User: The target is a bacterial WYL domain-containing protein, and the binder is a nanobody, numbered sequentially.

Target sequence: MNYQILDTIKQAARSRQVLRIIYIEKDGTSEGWRYVEPYSFSKDEGEQGLFAWDRAKNGIRRFFIDRISQAEISSETYTPRYQIEIL

Starting nanobody: QVQLVESGGGLVQAGGSLRLSCAASGSISGVLGMGWYRQAPGKQRELVATIVLGRSLVYADSVKGRFTISRDNAKNTVYLQMNSLKPEDTAVYYCRHQRQTDDEYNDYWGQGTQVTVSS

Folding the sequences together gives this model.
């Protein structure tokens, strides 16, 4: 678990800021920078995920946090579509 | 694979009520969202109501206060209670499940159920 990335996600959610991430798919590929609105964490015991709205996909996606290789807070804010449950 | 079967549509007078049901069969793991869309003749399919991440309810403005989405996880079924129906609610109503297992995202749609509201 990369705690710096986790803290960046939490900060973005608390401030309603759009987060950009590099996510590494199971096959080792990446779509580059993805702009996401974070909402909640999954509650799985062995593998923690982030549920976030992916702006390019126009929908909610789950990102396993251990597969997020980079996370940065962008200058854009978002109006929540759902309740933000990240504390 | 997930198969969705809608029921509960029909003809009803304006001001009346209907309850739609959508039963899911097959695997239901990884569900991100479940809900209802509708399409009137000559129009684009539009959101009616959805349950996101199992607890967040989202409604189209045109149905707020009249429609209620709910679920019964034991029966793998999502419901749409439609009250105070208007002729403009006439459409085919489609159940939608959004599911993600690992990195694979899938959309599932039912075949649709017709709702007709007469004046």
């Amino acid at each position: 678990m990369n705690y710096q990335i986790l803290d960046t996600i939490k900060q973005a959610a608390r401030s309603r800021q759009v987060l950009r991430i590099i996510y590494i798919e199971k096959d080792g590929t990446s779509e580059g920078w993805r702009y996401v609105e974070p909402y909640s964490f999954s509650k799985d015991e062995g593998e923690q995920g982030l549920f976030a709205w992916d702006r390019a996909k126009n929908g909610i996606r789950r990102f396993f946090i251990d597969r997020i290789s980079q996370a940065e807070i962008s200058s854009e804010t978002y109006t929540p579509r759902y309740q933000i449950e990240i504390l | 694979q997930v198969q969705l079967v809608e029921s509960g549509g029909g003809l009803v007078q304006a001001g009346g009520s209907l309850r739609l049901s959508c039963a899911a069969s097959g695997s239901i793991s990884g569900v991100l969202g479940m809900g209802w869309y509708r399409q009137a003749p000559g129009k684009q399919r539009e959101l009616v109501a959805t349950i996101v991440l199992g607890r967040s309810l989202v409604y189209a403005d045109s149905v707020k206060g009249r429609f209620t989405i709910s679920r019964d996880n034991a029966k793998n079924t999502v419901y749409l209670q439609m009250n105070s129906l208007k002729p403009e609610d006439t459409a085919v109503y489609y159940c939608r499940h959004q599911r993600q297992t690992d990195d694979e995202y899938n959309d599932y749609w039912g075949q649709g159920t017709q709702v007709t509201v007469s004046s």

Advisor: All structures and binding outcomes here are computed predictions, with no experiment behind them.

User: For the first round, is a nanobody with glycine in place of Asp102 worth pursuing?

Advisor: No, it is predicted to bind worse than the starting design, which remains the baseline. Asp102, in CDR3, forms salt bridges with the target's Lys26 and Arg67 and a backbone hydrogen bond to Arg62. Glycine removes the charge and may loosen the loop, and the variant has no reliable pose.

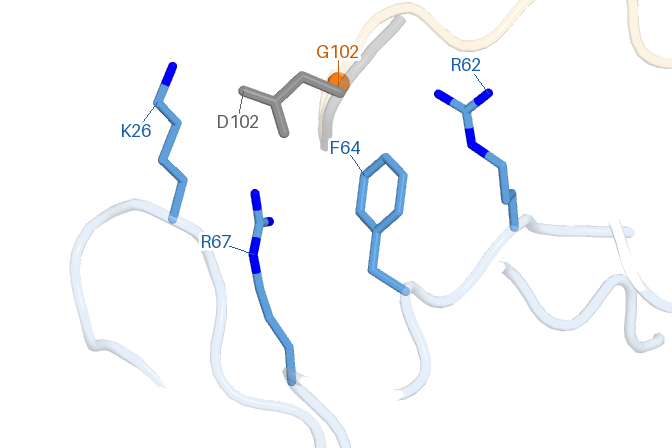
Glycine in place of Asp102 near the target's Lys26, Arg62 and Arg67, with the old side chain gray, the new residue orange and target residues blue. Each close-up shows one of several predicted models, with close polar atoms joined by dashes; the description keeps to bonds found in a majority of the models.

User: With histidine in place of Arg55, how does binding compare with the baseline?

Advisor: Predicted binding is worse. This CDR2 arginine lies against the target's Glu85 and forms a salt bridge with it. Shorter and mostly neutral, histidine probably cannot keep that pairing, though its placement is uncertain.

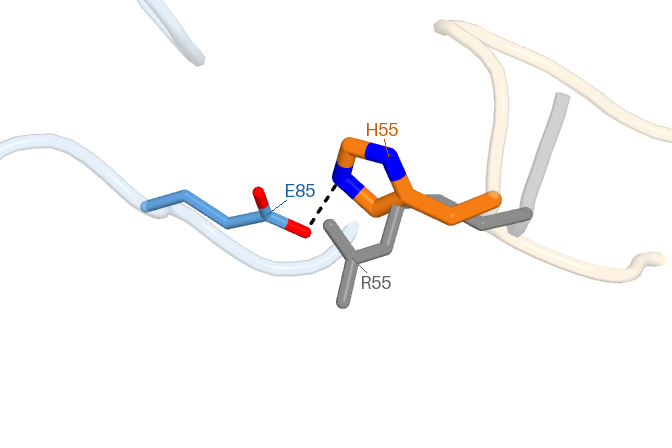
Histidine in place of Arg55, beside the target's Glu85.

User: Do glycine in place of Asp102 and phenylalanine in place of Tyr105 together weaken or strengthen the grip?

Advisor: They weaken the modelled grip. Asp102's salt bridges go, and CDR3's Tyr105, which rests on the target's Arg61, loses its hydroxyl. No dependable pose emerges. Glycine alone is already unfavorable, so this says little about phenylalanine.

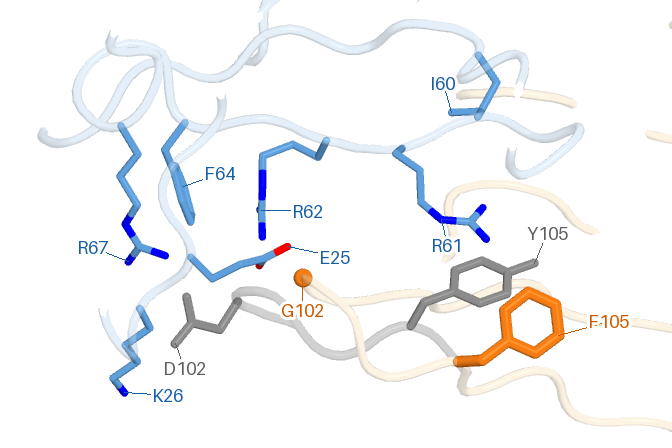
Glycine in place of Asp102 and phenylalanine in place of Tyr105, overlaid on the earlier pose near the target's Lys26, Arg61 and Arg67.

User: Asparagine in place of Asp103 would impair recognition of the target. True?

Advisor: True, predicted recognition suffers. Asp103, in CDR3, hydrogen-bonds to the target's Tyr23 and Lys26 backbone and forms a salt bridge with Arg67, but sits against the like-charged Glu25. Losing the salt bridge seems to outweigh any relief from repulsion, although the variant's pose is unresolved.

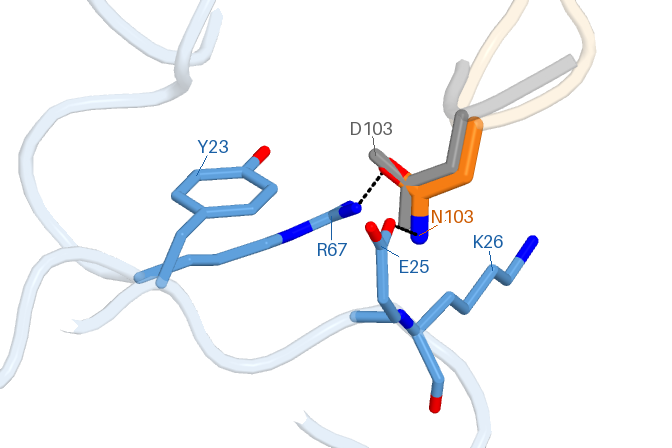
Asparagine in place of Asp103, with the target's Tyr23, Glu25, Lys26 and Arg67.

User: Is isoleucine in place of Val58 worth pursuing?

Advisor: Yes, it is predicted to bind far better and becomes the baseline. Valine at this CDR2 position touches only the target's Tyr82, while isoleucine also reaches Trp53 and Arg81, suggesting that the extra carbon fills out a largely aromatic patch.

The pose shifts too. The binder's Leu32, in CDR1, moves from the target's Phe51 and Ile60 to Arg61, and framework Tyr37 gains packing and a hydrogen bond with the target's Asn58. The binder's Arg55 stops packing against Glu85. The gain may owe something to this whole rearrangement.

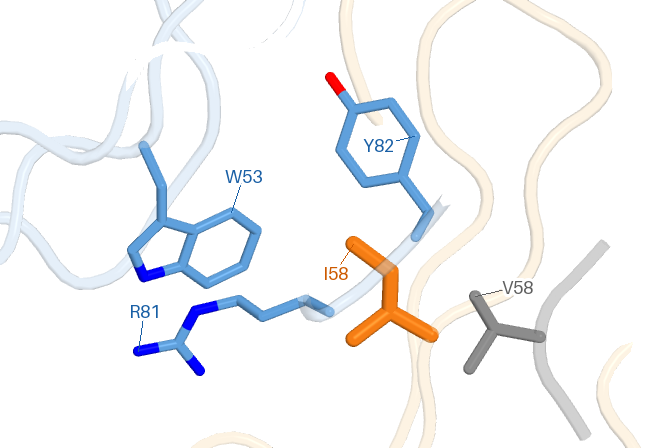
Isoleucine in place of Val58, with the target's Trp53, Arg81 and Tyr82.

User: How does binding compare after glycine in place of Val52 and asparagine in place of Arg96?

Advisor: It is predicted to be far worse, with no credible pose. Val52, in CDR2, nestles against the target's Ile60 and Tyr82, while Arg96, in CDR3, hydrogen-bonds to the backbone of Lys57 and Asn58. Glycine offers no side chain for packing and asparagine has less reach, so either could be responsible.

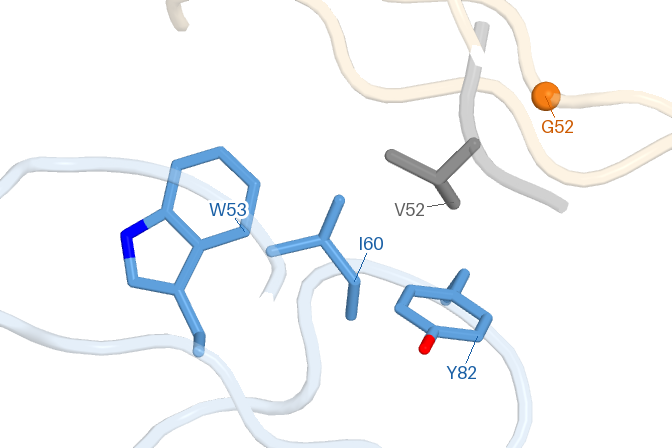
Glycine in place of Val52, overlaid on the earlier pose by the target's Trp53, Ile60 and Tyr82.

User: What do tyrosine in place of Leu32 and glutamate in place of Asp103 do to the grip?

Advisor: They greatly weaken it in the prediction. Leu32 leans on the target's Arg61, and Asp103 now fits against Lys26, Phe64 and Arg67, keeping its Arg67 salt bridge. Both replacements are larger and might crowd these sites, but without a settled pose or separate mutations the cause stays open.

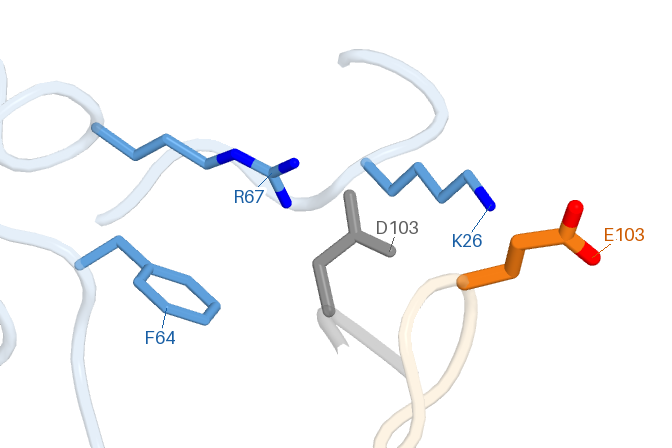
Glutamate in place of Asp103, overlaid on the earlier pose by the target's Lys26, Phe64 and Arg67.

User: Leucine in place of Thr50 would impair recognition. True?

Advisor: Not true, predicted recognition improves, and Leu50 joins the baseline. Both residues at this CDR2 position contact the target's Trp53, but nonpolar leucine plausibly suits the indole ring better than threonine with its hydroxyl. The gain comes even though the binder's Tyr37 stops packing against the target's Asn58.

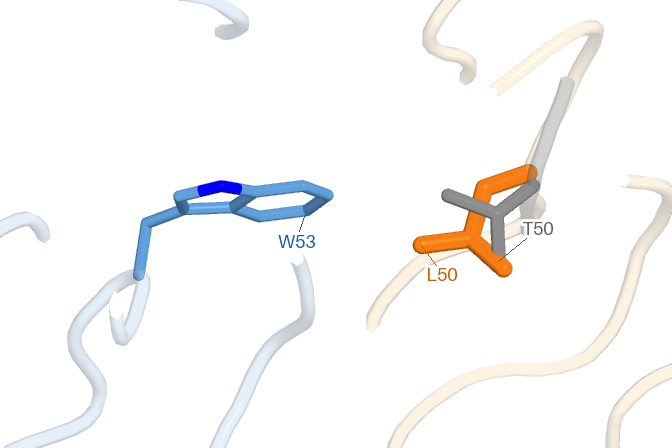
Leucine in place of Thr50, beside the target's Trp53.

User: Is a variant with isoleucine in place of Leu53 and aspartate in place of Gln98 worth pursuing?

Advisor: No, it is expected to bind far worse. Leu53, in CDR2, touches the target's Phe51, whereas isoleucine finds no lasting contact. At CDR3 position 98, aspartate keeps glutamine's packing and hydrogen bond with the target's Ile60 but loses Gly59.

The pose also moves, taking the binder's Val52 off the target's Ile60 and bringing the binder's Arg96 near the like-charged Arg61. New contacts from Leu32 to the target's Phe51 and from Asp102 to its Lys26 apparently fail to compensate. Neither mutation can be singled out.

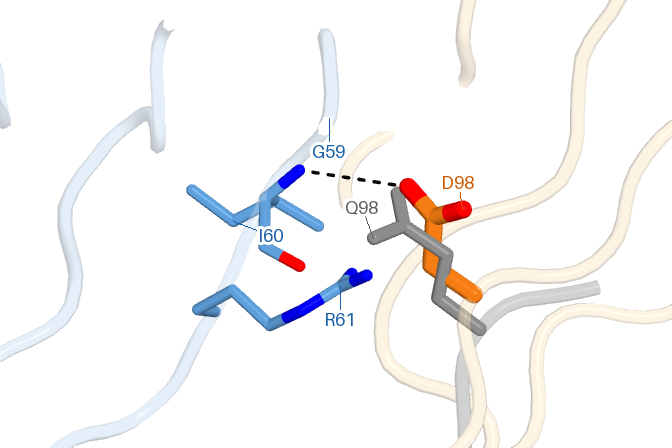
Aspartate in place of Gln98, with the target's Gly59, Ile60 and Arg61.

User: With tyrosine in place of Val52 and lysine in place of Tyr105, how does binding compare?

Advisor: The prediction is far worse, and no convincing pose is found. Tyrosine may be too large for valine's spot against the target's Ile60 and Tyr82. Lysine replaces a ring lying on the target's Arg61 with a positive charge that could repel it. Either may contribute.

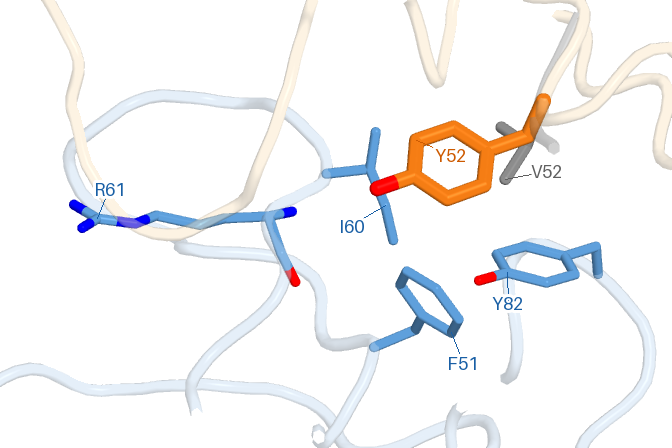
Tyrosine in place of Val52, overlaid on the earlier pose by the target's Phe51, Ile60 and Tyr82.

User: Does phenylalanine in place of Val52, on its own, weaken or strengthen the grip?

Advisor: It weakens the computed grip greatly. The ring keeps the target's Ile60 and Tyr82 and adds Phe51, but the binder's Leu50 and Ile58 both lose the target's Trp53, and the Arg55 salt bridge to Glu85 breaks. Bulk here seems to pry neighboring residues off the target, which would also fit the tyrosine result.

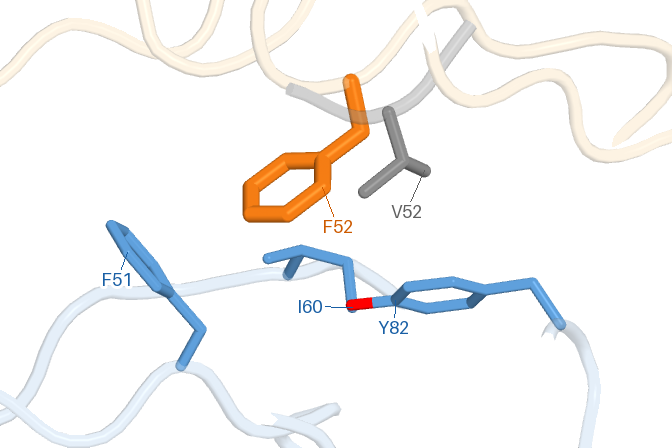
Phenylalanine in place of Val52, with the target's Phe51, Ile60 and Tyr82.

User: Arginine in place of Gly54 would impair recognition. True?

Advisor: Not true, predicted recognition stays about level. Neither residue at this CDR2 position holds a contact with the target, so the added charge presumably faces solvent. The baseline keeps glycine.

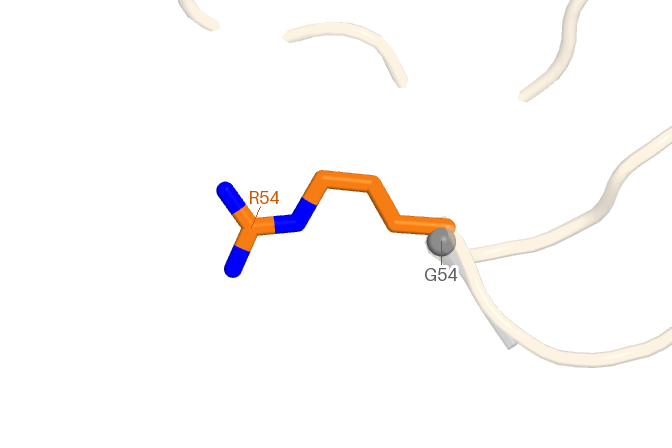
Arginine in place of Gly54, with no target residue near enough to draw.

User: Is the combination of tyrosine in place of Gln98 and proline in place of Asp103 worth pursuing?

Advisor: No, modelled binding is far worse, with no trustworthy pose. Tyrosine may not fit where Gln98 lies along the target's Gly59 and Ile60 and hydrogen-bonds to the backbone. Proline constrains the loop and cannot replace Asp103's salt bridge to the target's Arg67. Their effects cannot be separated.

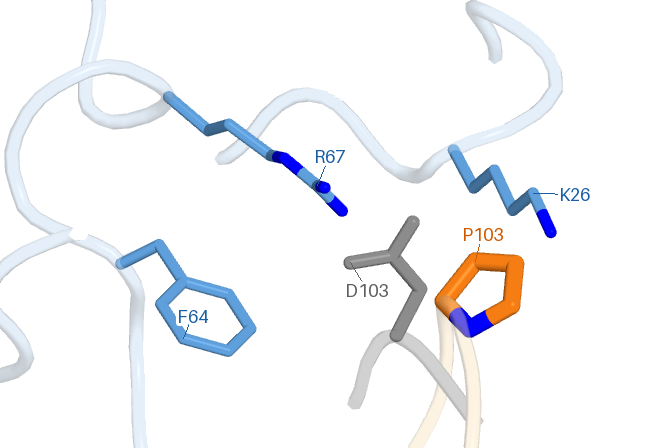
Proline in place of Asp103, overlaid on the earlier pose by the target's Lys26, Phe64 and Arg67.

User: How does lysine in place of Thr101 compare with the baseline?

Advisor: It is predicted to bind comparably, so threonine stays. Neither side chain at this CDR3 position engages the target consistently. The binder's Asp103 is no longer near the target's like-charged Glu47, but that brings no evident benefit.

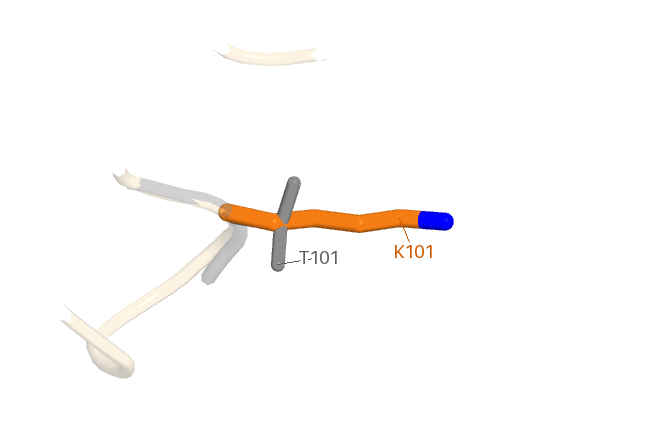
Lysine in place of Thr101, with no target residue in drawing range.

User: Do tyrosine in place of Ser56 and serine in place of Asp102 weaken or strengthen the grip?

Advisor: They strengthen the predicted grip, and both enter the baseline. Tyrosine keeps this CDR2 position's contact with the target's Tyr82 and adds a hydrogen bond to Glu85. Asp102 has lost its starting salt bridges by now and, like serine, only grazes the target's Arg62 and Phe64, which may explain why it can go.

The binder's Asp103 also gains a salt bridge to the target's Lys26 and no longer sits near Glu47. This round cannot divide the credit between the mutations.

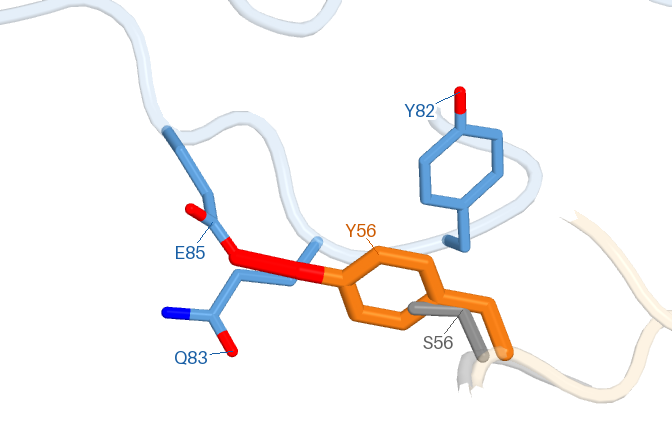
Tyrosine in place of Ser56, with the target's Tyr82, Gln83 and Glu85.

User: Threonine in place of Tyr56, with aspartate in place of Ser102, would impair recognition. True?

Advisor: True, it is predicted to decline. Threonine still touches the target's Tyr82 but lacks the hydrogen bond to Glu85. The restored aspartate merely brushes the target's Lys26, and the binder's Asp103 loses its salt bridge to that lysine. Both losses could matter.

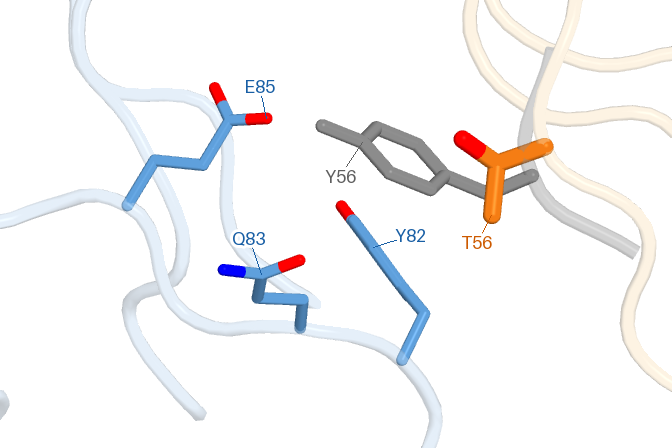
Threonine in place of Tyr56, with the target's Tyr82, Gln83 and Glu85.

User: Is leucine in place of Tyr56 worth pursuing?

Advisor: No, it is expected to bind worse. Leucine packs against the target's Tyr82 but cannot hydrogen-bond to Glu85. With Ser102 unchanged, this indicates that the tyrosine itself contributes, probably through its hydroxyl, its ring or both.

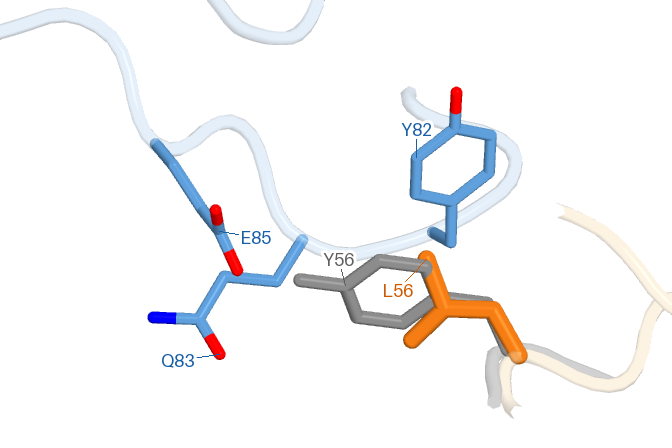
Leucine in place of Tyr56, with the target's Tyr82, Gln83 and Glu85.

User: Following lysine in place of Leu53 and lysine in place of Arg96, how does binding compare?

Advisor: It comes out far worse in the prediction. Lys53 keeps the target's Phe51 and adds a hydrogen bond to Ser40, and the binder's Leu32 also reaches Phe51. Lys96, however, scarcely meets the target's Lys57 and Asn58, whose backbone arginine hydrogen-bonds to. Arginine's broad guanidinium group may be needed there, though a charge beside Phe51 could also be costly.

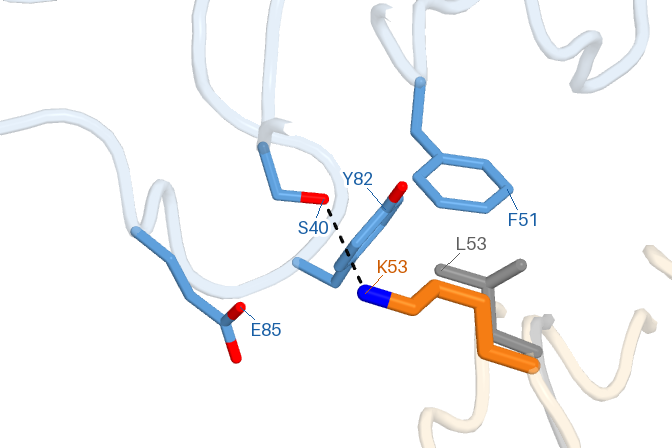
Lysine in place of Leu53, with the target's Ser40, Phe51, Tyr82 and Glu85.

User: Does alanine in place of Tyr56 weaken or strengthen the grip?

Advisor: It weakens the modelled grip, so tyrosine stays. Alanine retains the target's Tyr82 but loses the Glu85 hydrogen bond, as threonine and leucine do. The binder's Leu32 and Arg55 take over from Leu53 on the target's Phe51, and Ser102 gains a backbone hydrogen bond to Arg67, apparently without making up the loss.

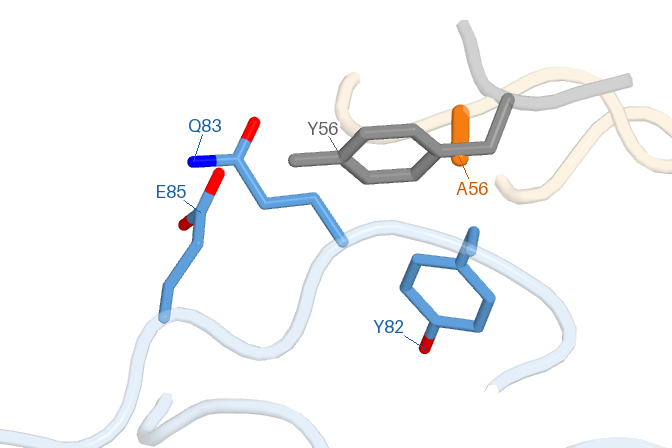
Alanine in place of Tyr56, with the target's Tyr82, Gln83 and Glu85.

User: Which design is best overall?

Advisor: It is the one carrying Leu50, Tyr56, Ile58 and Ser102, which has a confidently modelled interface and is predicted to bind far better than the start.

Final nanobody: QVQLVESGGGLVQAGGSLRLSCAASGSISGVLGMGWYRQAPGKQRELVALIVLGRYLIYADSVKGRFTISRDNAKNTVYLQMNSLKPEDTAVYYCRHQRQTSDEYNDYWGQGTQVTVSS

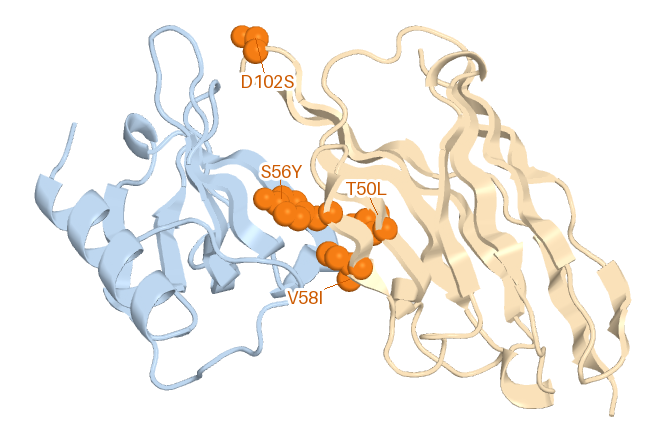
The final complex, with the target pale blue, the binder pale orange and side chains that differ from the start as orange spheres.

User: What does this target want from a binder?

Advisor: The predictions favor well-fitted nonpolar side chains around the target's Trp53, Ile60 and Tyr82. On the binder, that means Leu50 and Ile58 alongside framework Leu47, and a compact Val52. Nearby, Leu53 covers the target's Phe51, while Arg55 and Tyr56 engage Glu85 through a salt bridge and a hydrogen bond.

The favored design also hydrogen-bonds to the target's backbone between Lys57 and Arg62, using Tyr37, Arg96, Gln98 and Gln100. Its Leu32 and Tyr105 rest on the target's Arg61, and Asp103 supplies a negative charge for Lys26 and Arg67. Support for several of these comes only from contacts or paired mutations.

Binder positions 54 and 101 tolerate a positive charge without predicted gain, and the value of an acid at 102 seems to depend on the pose. The predictions argue against aromatic bulk at 52, losing the charge at 55 or 103, and trading Tyr56 for a smaller side chain that cannot bond to the target's Glu85.